# Fitting a nanobody to an Asgard CopG domain protein

The surface our nanobody covers is mostly helical, with short stretches of loop. It offers a tryptophan, a tyrosine and several aliphatic side chains, along with acidic residues and an arginine. It belongs to our target, a CopG domain DNA-binding protein from the Asgard group.

Target sequence: MYTIEMKTVTARLSKDMIKKLELLAEEEHIDRSELIRRVLDIGIQQFLLERALKAYRERRVSLWRAASMAEVPLRVMMSAAAEASIPIYYDEEDLESDLAFVKGQSSQ

Starting nanobody: QLQLVESGGGLVQAGGSMRLSCAASGSIIYSIMGWHRQAPGKQRELVAAIFDGTTVYDDSVKGRFTISRDNTKNTVYLQMNSLKVEDTAVYYCARKSDSPYGKIYWGQGTQVTVSS

A model of the two together, with the target as the first chain:
Amino acid sequence: MYTIEMKTVTARLSKDMIKKLELLAEEEHIDRSELIRRVLDIGIQQFLLERALKAYRERRVSLWRAASMAEVPLRVMMSAAAEASIPIYYDEEDLESDLAFVKGQSSQ
Amino acid sequence: QLQLVESGGGLVQAGGSMRLSCAASGSIIYSIMGWHRQAPGKQRELVAAIFDGTTVYDDSVKGRFTISRDNTKNTVYLQMNSLKVEDTAVYYCARKSDSPYGKIYWGQGTQVTVSS
């Protein structure tokens, strides 16, 4: 028997939000807990992307670090930056920094 | 599964030239591509890398080696000029993937031997 450890987290939700969750769960033919997990996964992904875009716009992180923060492939990060009208910037110092990370992995 | 296949290595006299190729089985557009080398008894070291038109080189090869790529053929090249005996090594193509966790894919390597 396979068991995944789950933890309970509680939050108070508005009446309107609860009604929407129940309606969506019924329409999708899944229980409310599964719907909540799916919605949270989507929301967390979007939150990470928005945080990464802000950091990149502010020049606090390189393109590759922004993609890592957002937990998306580089192509998705570049597309998101383009949609946000953020110019792509990548110089030799960025490449050297990203290569130092690669060297650390390759020496394993 | 992505594969990298190096070619172009061999025996060459000091002062000569050689061009290495690395064919990838998939797109390299969103990848850092690089050449590394490992001489007998030494650790593998970076020779050159390229991403989106930006290149870097180890100091020992600057002005002699040129990395380039052709995204339509998914191929990376290393043009090696003015070869020295100390350039003798197994040369490996490397690809840092598009994944946020950046797995590194290595080729099998191609031997370059520079004779005096």

Every structure here comes from a model, and every effect on binding is computed from those structures, not measured.

Each variant is compared with the parent, the best design so far. Swaps are always in the nanobody, which is numbered sequentially rather than by an antibody scheme.

## 1. P100F/Y101Q

We begin in CDR3, where P100 rests on the target's E71 and V72, and Y101 grazes its Q105. With P100F/Y101Q in place, predicted binding stays about level, so we keep the parent.

F100 meets the same partners, Q101 has no steady contact, and binder K96 loses target V102. The larger ring at 100 seems to add little.

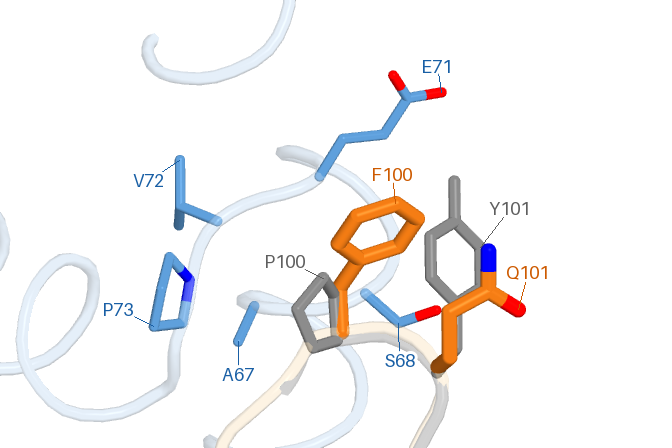
P100F/Y101Q near target S68, E71 and V72, with old side chains gray, new ones orange and target residues blue. Here and below, any dashes link polar atoms that lie close in one sampled model; the text goes by what most predictions agree on, which may be fewer bonds.

## 2. F51S/V56I

In CDR2, F51 lies against target L74 and Y90, and V56 against target E92, L95 and E96. What happens to predicted binding with F51S/V56I is that it goes down sharply.

The model cannot place this variant reliably. Serine plausibly leaves a hydrophobic patch uncovered, though the bulkier isoleucine may share the blame.

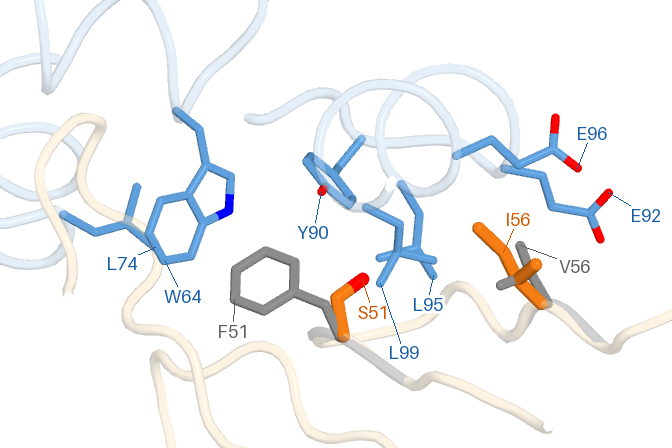
F51S/V56I laid onto the parent's pose, beside target L74, Y90, E92 and L95.

## 3. T54Y/T55Y

T54, also in CDR2, hydrogen-bonds to the backbone of target Y90 and touches the target's D91, E92 and L95. Its neighbour T55 only brushes the last two. Per the model, T54Y/T55Y probably lowers affinity.

The new contacts are uncertain, but two adjacent rings may be too much where the binder approaches the target's backbone.

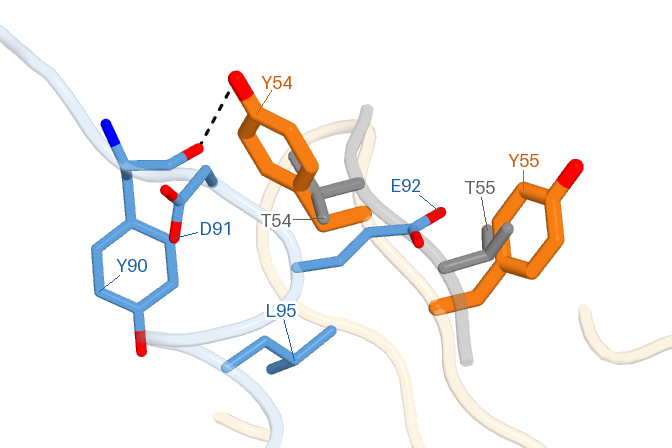
T54Y/T55Y beside target Y90, D91, E92 and L95.

## 4. K96L/I104V

Let's talk about K96L/I104V. Both original CDR3 residues touch target V102, and K96 also meets target W64. The pair doesn't appreciably change predicted binding.

L96 and V104 only skim the target. Binder S97 gains target W64, and binder P100 trades target V72 for S68. Meanwhile, binder D98 loses its packing on target L74 and its salt bridge to target R75. Gains and losses may simply cancel.

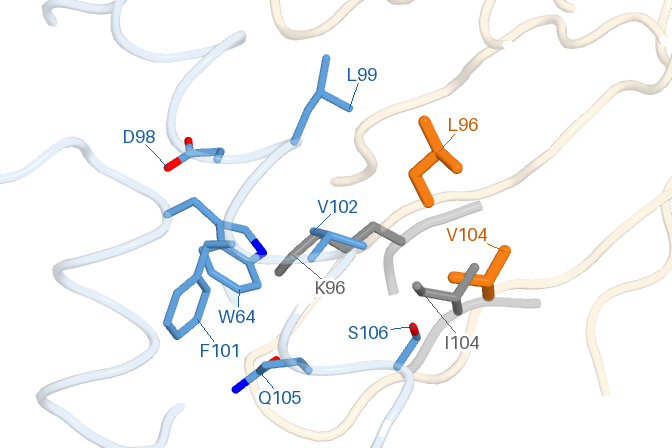
K96L/I104V near target W64, L99 and V102.

## 5. I32M/T54V

I32, in CDR1, sits against target W64 and L95, while T54 holds its hydrogen bond to target Y90. For I32M/T54V, computed affinity is similar to the parent's, and neither swap is kept.

M32 reaches further, adding target D98 and L99. V54 cannot make the side-chain hydrogen bond, but nestles against target Y90, D91, E92 and L95. Valine has threonine's shape, so packing may compensate for the missing hydroxyl.

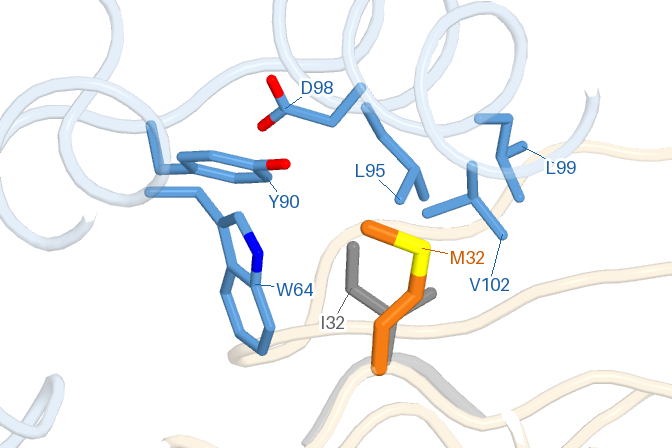
I32M among target W64, L95, D98 and L99.

## 6. Y30Q/I104Y

Y30, in CDR1, covers target R75 and M78, and I104 touches target V102. With Y30Q/I104Y in place, modelled binding falls.

No dependable pose emerges. Arginine and methionine both pack well against aromatic rings, so losing Y30 could matter, but so could crowding at 104.

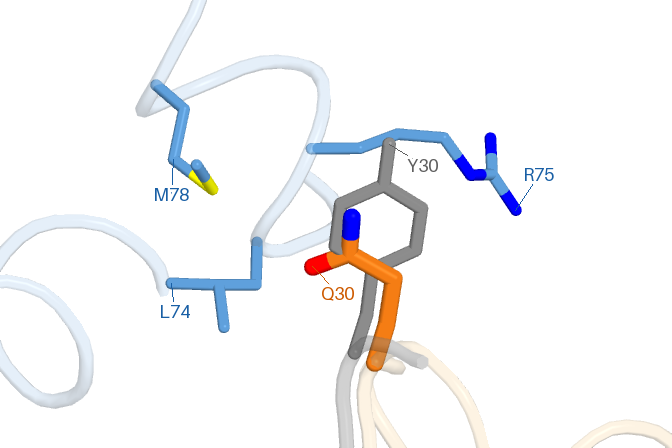
Y30Q beside target L74, R75 and M78.

## 7. P100F/I104A

We return to P100, on target E71 and V72, and I104, on target V102. What happens to predicted binding with P100F/I104A is that it more or less stays put.

F100 now touches target S68 and E71, A104 meets target F101, and binder D98 loses its packing on target L74. A large side chain at 104 appears dispensable here.

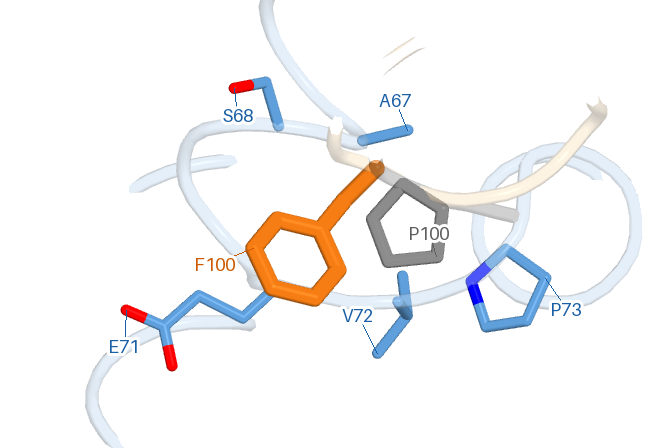
P100F near target S68, E71 and V72.

## 8. Y30Q/V56Y

Here the swaps replace Y30, over target R75 and M78, and V56, against target E92, L95 and E96. Per the model, Y30Q/V56Y probably reduces affinity.

We have no trustworthy contacts to inspect. Both variants carrying Y30Q do worse, which suggests that the ring matters, although neither tests it alone.

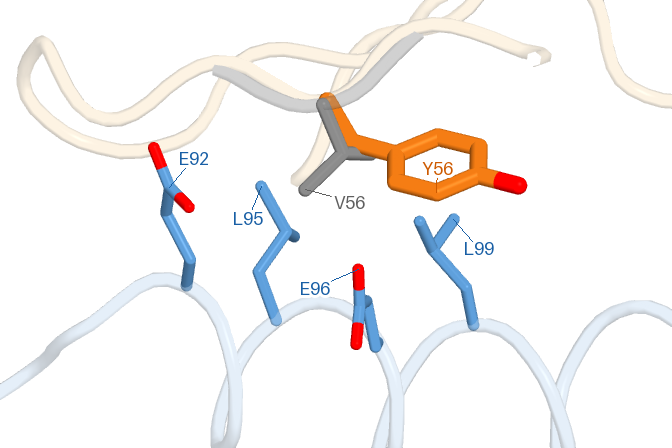
V56Y laid onto the parent's pose, beside target E92, L95, E96 and L99.

## 9. F51V/P100W

Let's talk about F51V/P100W. F51 contacts target L74 and Y90, and P100 contacts target E71 and V72. This pair is predicted to hurt binding.

The pose is unresolved. Valine is hydrophobic but perhaps too short to replace a ring, which would fit the serine result in variant 2. The bulky tryptophan could also contribute.

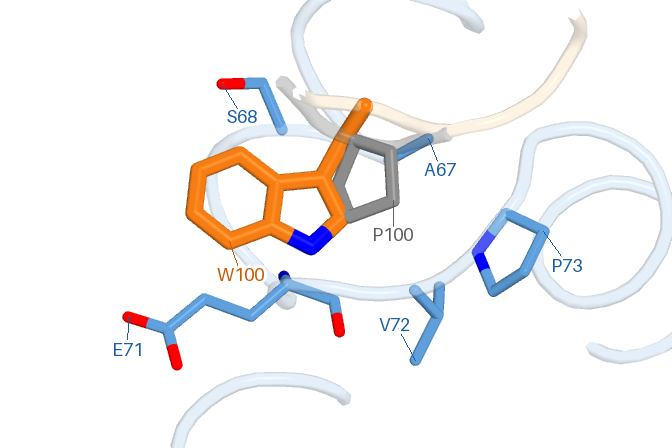
P100W near target S68, E71, V72 and P73.

## 10. T54L/D98W

Binder T54 bonds to the backbone of target Y90. Binder D98 touches target L74, shares a backbone-to-backbone hydrogen bond with it, and forms a salt bridge with target R75. For T54L/D98W, computed affinity is lower than the parent's.

Without a firm pose, we can only reason from chemistry: tryptophan cannot keep the salt bridge, and both swaps add bulk near the target's backbone.

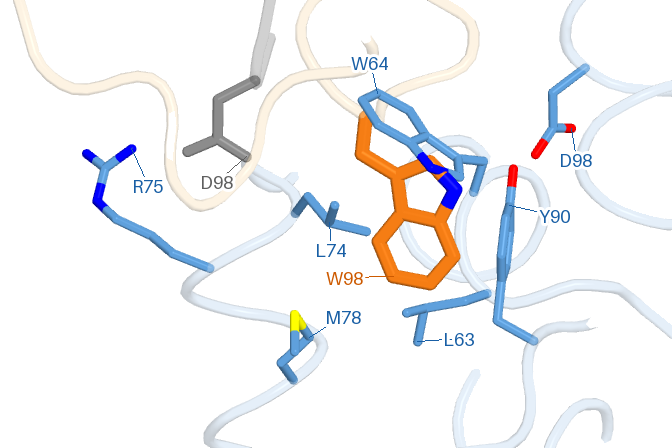
Binder D98W laid onto the parent's pose, near target W64, L74 and R75.

## 11. I32M/T54S

Again we take I32, on target W64 and L95, and T54, on the stretch beginning at target Y90. With I32M/T54S in place, predicted binding falls.

The geometry is uncertain, but compare variant 5, which differs only in having valine at 54 and holds level. Serine keeps threonine's hydroxyl, while valine keeps its branched shape. At least alongside M32, shape seems to matter more.

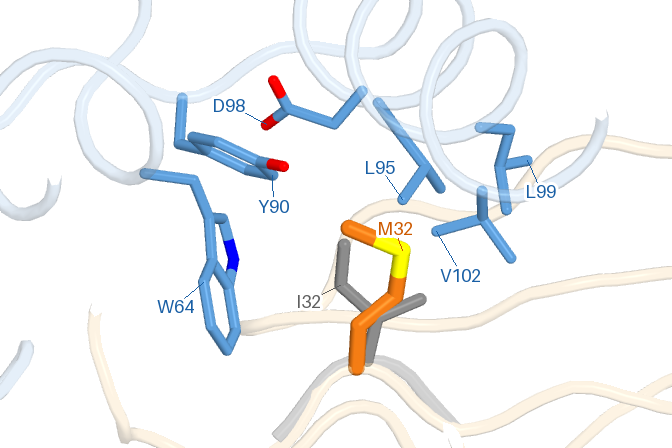
I32M near target W64, Y90, L95 and L99.

## 12. K96H/S99Y

In CDR3, K96 leans on target W64 and V102, while S99 has no lasting contact. What happens to predicted binding with K96H/S99Y is that it goes up. This variant becomes the parent.

H96 touches target L99 and V102, and Y99 grazes target E71. Binder I32 gains target L99 and binder Y101 gains target S68, while P100 leaves target E71 and V72. The loop may be settling into a better fit, though we cannot credit either swap alone.

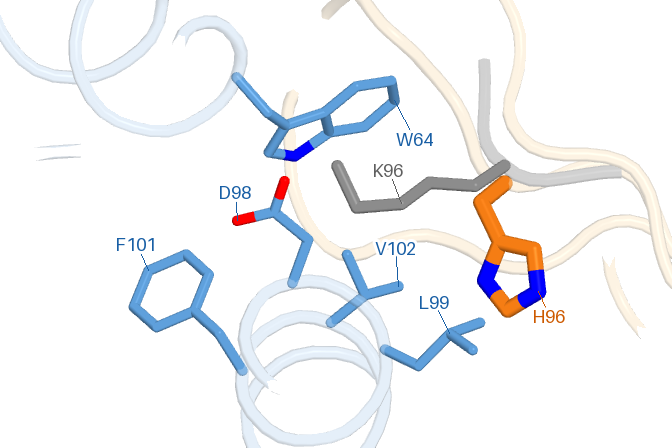
K96H beside target W64, L99 and V102.

## 13. I32R/K103Y

I32 now contacts target W64, L95 and L99, and the binder's K103, in CDR3, just reaches target V102. Per the model, I32R/K103Y probably lowers affinity.

The model settles on no clear arrangement. Putting a charge among a tryptophan and two leucines is a likely cost, while the effect of Y103 remains unknown.

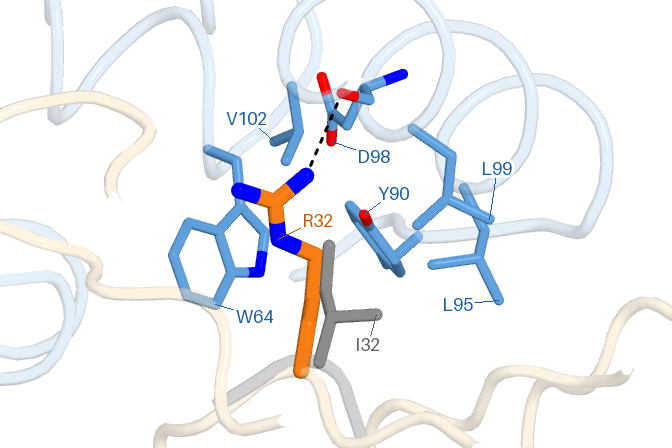
I32R among target W64, L95, D98 and L99.

## 14. T54D/S97N

Let's talk about T54D/S97N. T54 bonds to target Y90 and touches the target's D91, E92 and L95, while S97, in CDR3, brushes target W64. The pair hurts predicted binding badly.

There is no reliable structure to read. Aspartate would bring a negative charge beside two acidic target residues, so repulsion is a reasonable guess, though N97 may also disturb its loop.

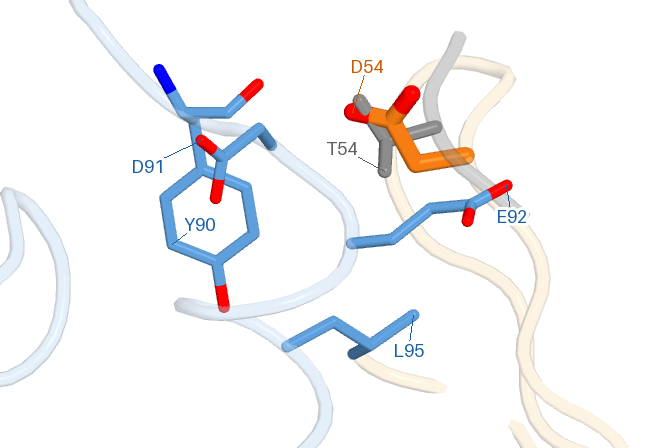
T54D beside target Y90, D91, E92 and L95.

## 15. F51Y/G102Y

F51 lies on target L74 and Y90, and G102, in CDR3, makes only faint contact with target V102 and Q105. For F51Y/G102Y, computed affinity is far higher than the parent's. Both swaps join H96 and Y99 in the new parent.

Y51 keeps its partners and adds target W64. Y102 spreads across target W64, F101, V102 and Q105, and binder Y99 gains target P73. Two loops now bring aromatic rings to the same tryptophan. That extra packing probably explains the gain, though we cannot divide it between the swaps.

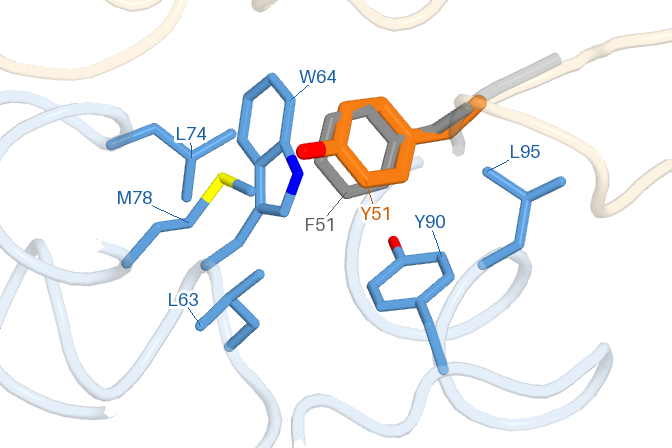
F51Y among target W64, L74 and Y90.

## 16. H96K/Y99S

In this parent, H96 touches target L99 and V102. Y99 lies along target E71, V72 and P73 and hydrogen-bonds to the E71 backbone. With H96K/Y99S restoring the starting residues, predicted binding falls steeply.

The pose becomes doubtful. Serine is probably too short to cover that target loop, and lysine may fit less well than histidine. As a pair, H96 and Y99 appear to matter even with Y51 and Y102 present.

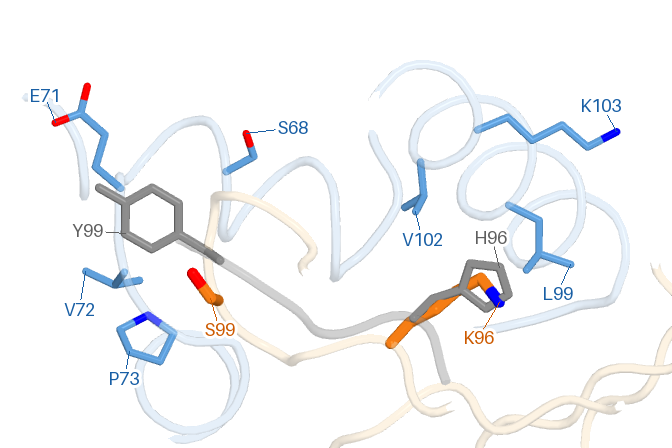
H96K/Y99S near target E71, V72, P73, L99 and V102.

## 17. T54R/Y99W

Both original residues hydrogen-bond to the target's backbone, T54 at Y90 and Y99 at E71. What happens to modelled binding with T54R/Y99W is that it goes down.

R54 keeps its bond but loses target L95. W99 still covers target E71, V72 and P73, but without the hydrogen bond. Binder V56 also loses target E92, while binder L46 gains target L99. The losses seem to outweigh any benefit of placing arginine near acidic residues.

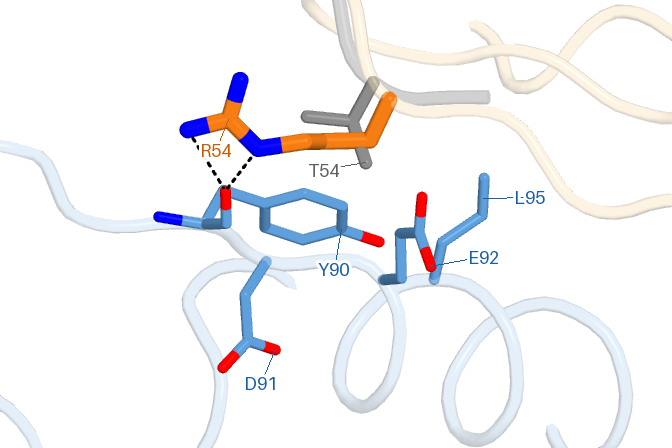
T54R beside target Y90, D91, E92 and L95.

## 18. I32L/Y99R

I32 sits among target W64, L95, D98 and L99, and Y99 covers the target's loop from E71 to P73. Per the model, I32L/Y99R probably lowers affinity a great deal, so the parent stands.

No convincing pose is available to explain this. Arginine may be a poor substitute for tyrosine's ring and hydroxyl, and leucine's different branching could also disrupt packing.

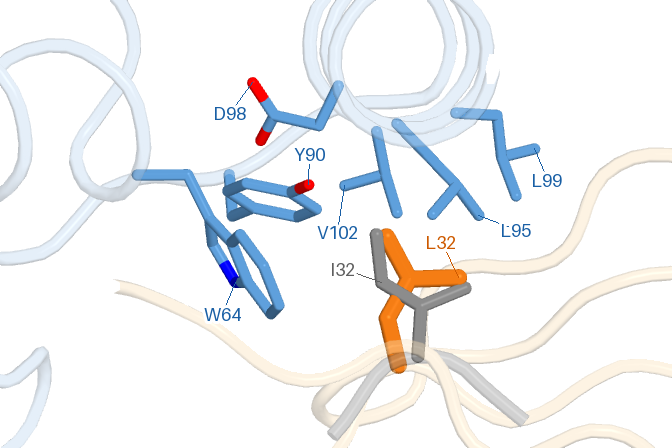
I32L among target W64, L95, D98 and L99.

## What this target wants

The best design overall is variant 15, which carries F51Y/K96H/S99Y/G102Y. It is predicted to bind far better than the starting nanobody, and its interface is modelled with moderate confidence.

Final sequence: QLQLVESGGGLVQAGGSMRLSCAASGSIIYSIMGWHRQAPGKQRELVAAIYDGTTVYDDSVKGRFTISRDNTKNTVYLQMNSLKVEDTAVYYCARHSDYPYYKIYWGQGTQVTVSS

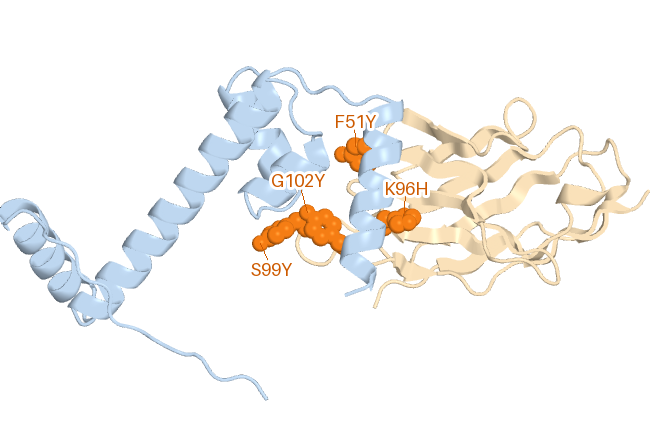
The final complex, with the target pale blue, the binder pale orange and the side chains of F51Y/K96H/S99Y/G102Y as orange spheres.

The predictions favor a binder that surrounds target W64 with aromatic and aliphatic side chains: tyrosines at binder positions 51 and 102, and isoleucine at 32, where methionine is tolerated alongside V54. They also favor binder H96 and Y99 together, the histidine against target L99 and V102, and the tyrosine bonded to the backbone of target E71.

Binder position 54 seems to need a small, branched, uncharged residue, threonine or perhaps valine. Binder Y30 on target R75 and M78, V56 on target L95, and D98 on target L74 look worth keeping, although none is changed alone. Positions 100 and 104 accept some swaps, with no predicted gain.

The predictions argue against losing the rings at binder positions 30 and 51, replacing tyrosine at 99, putting arginine at 32, or giving 54 extra bulk, a charge or serine. Because the swaps come in pairs, these cautions are inferences, strongest where several variants agree.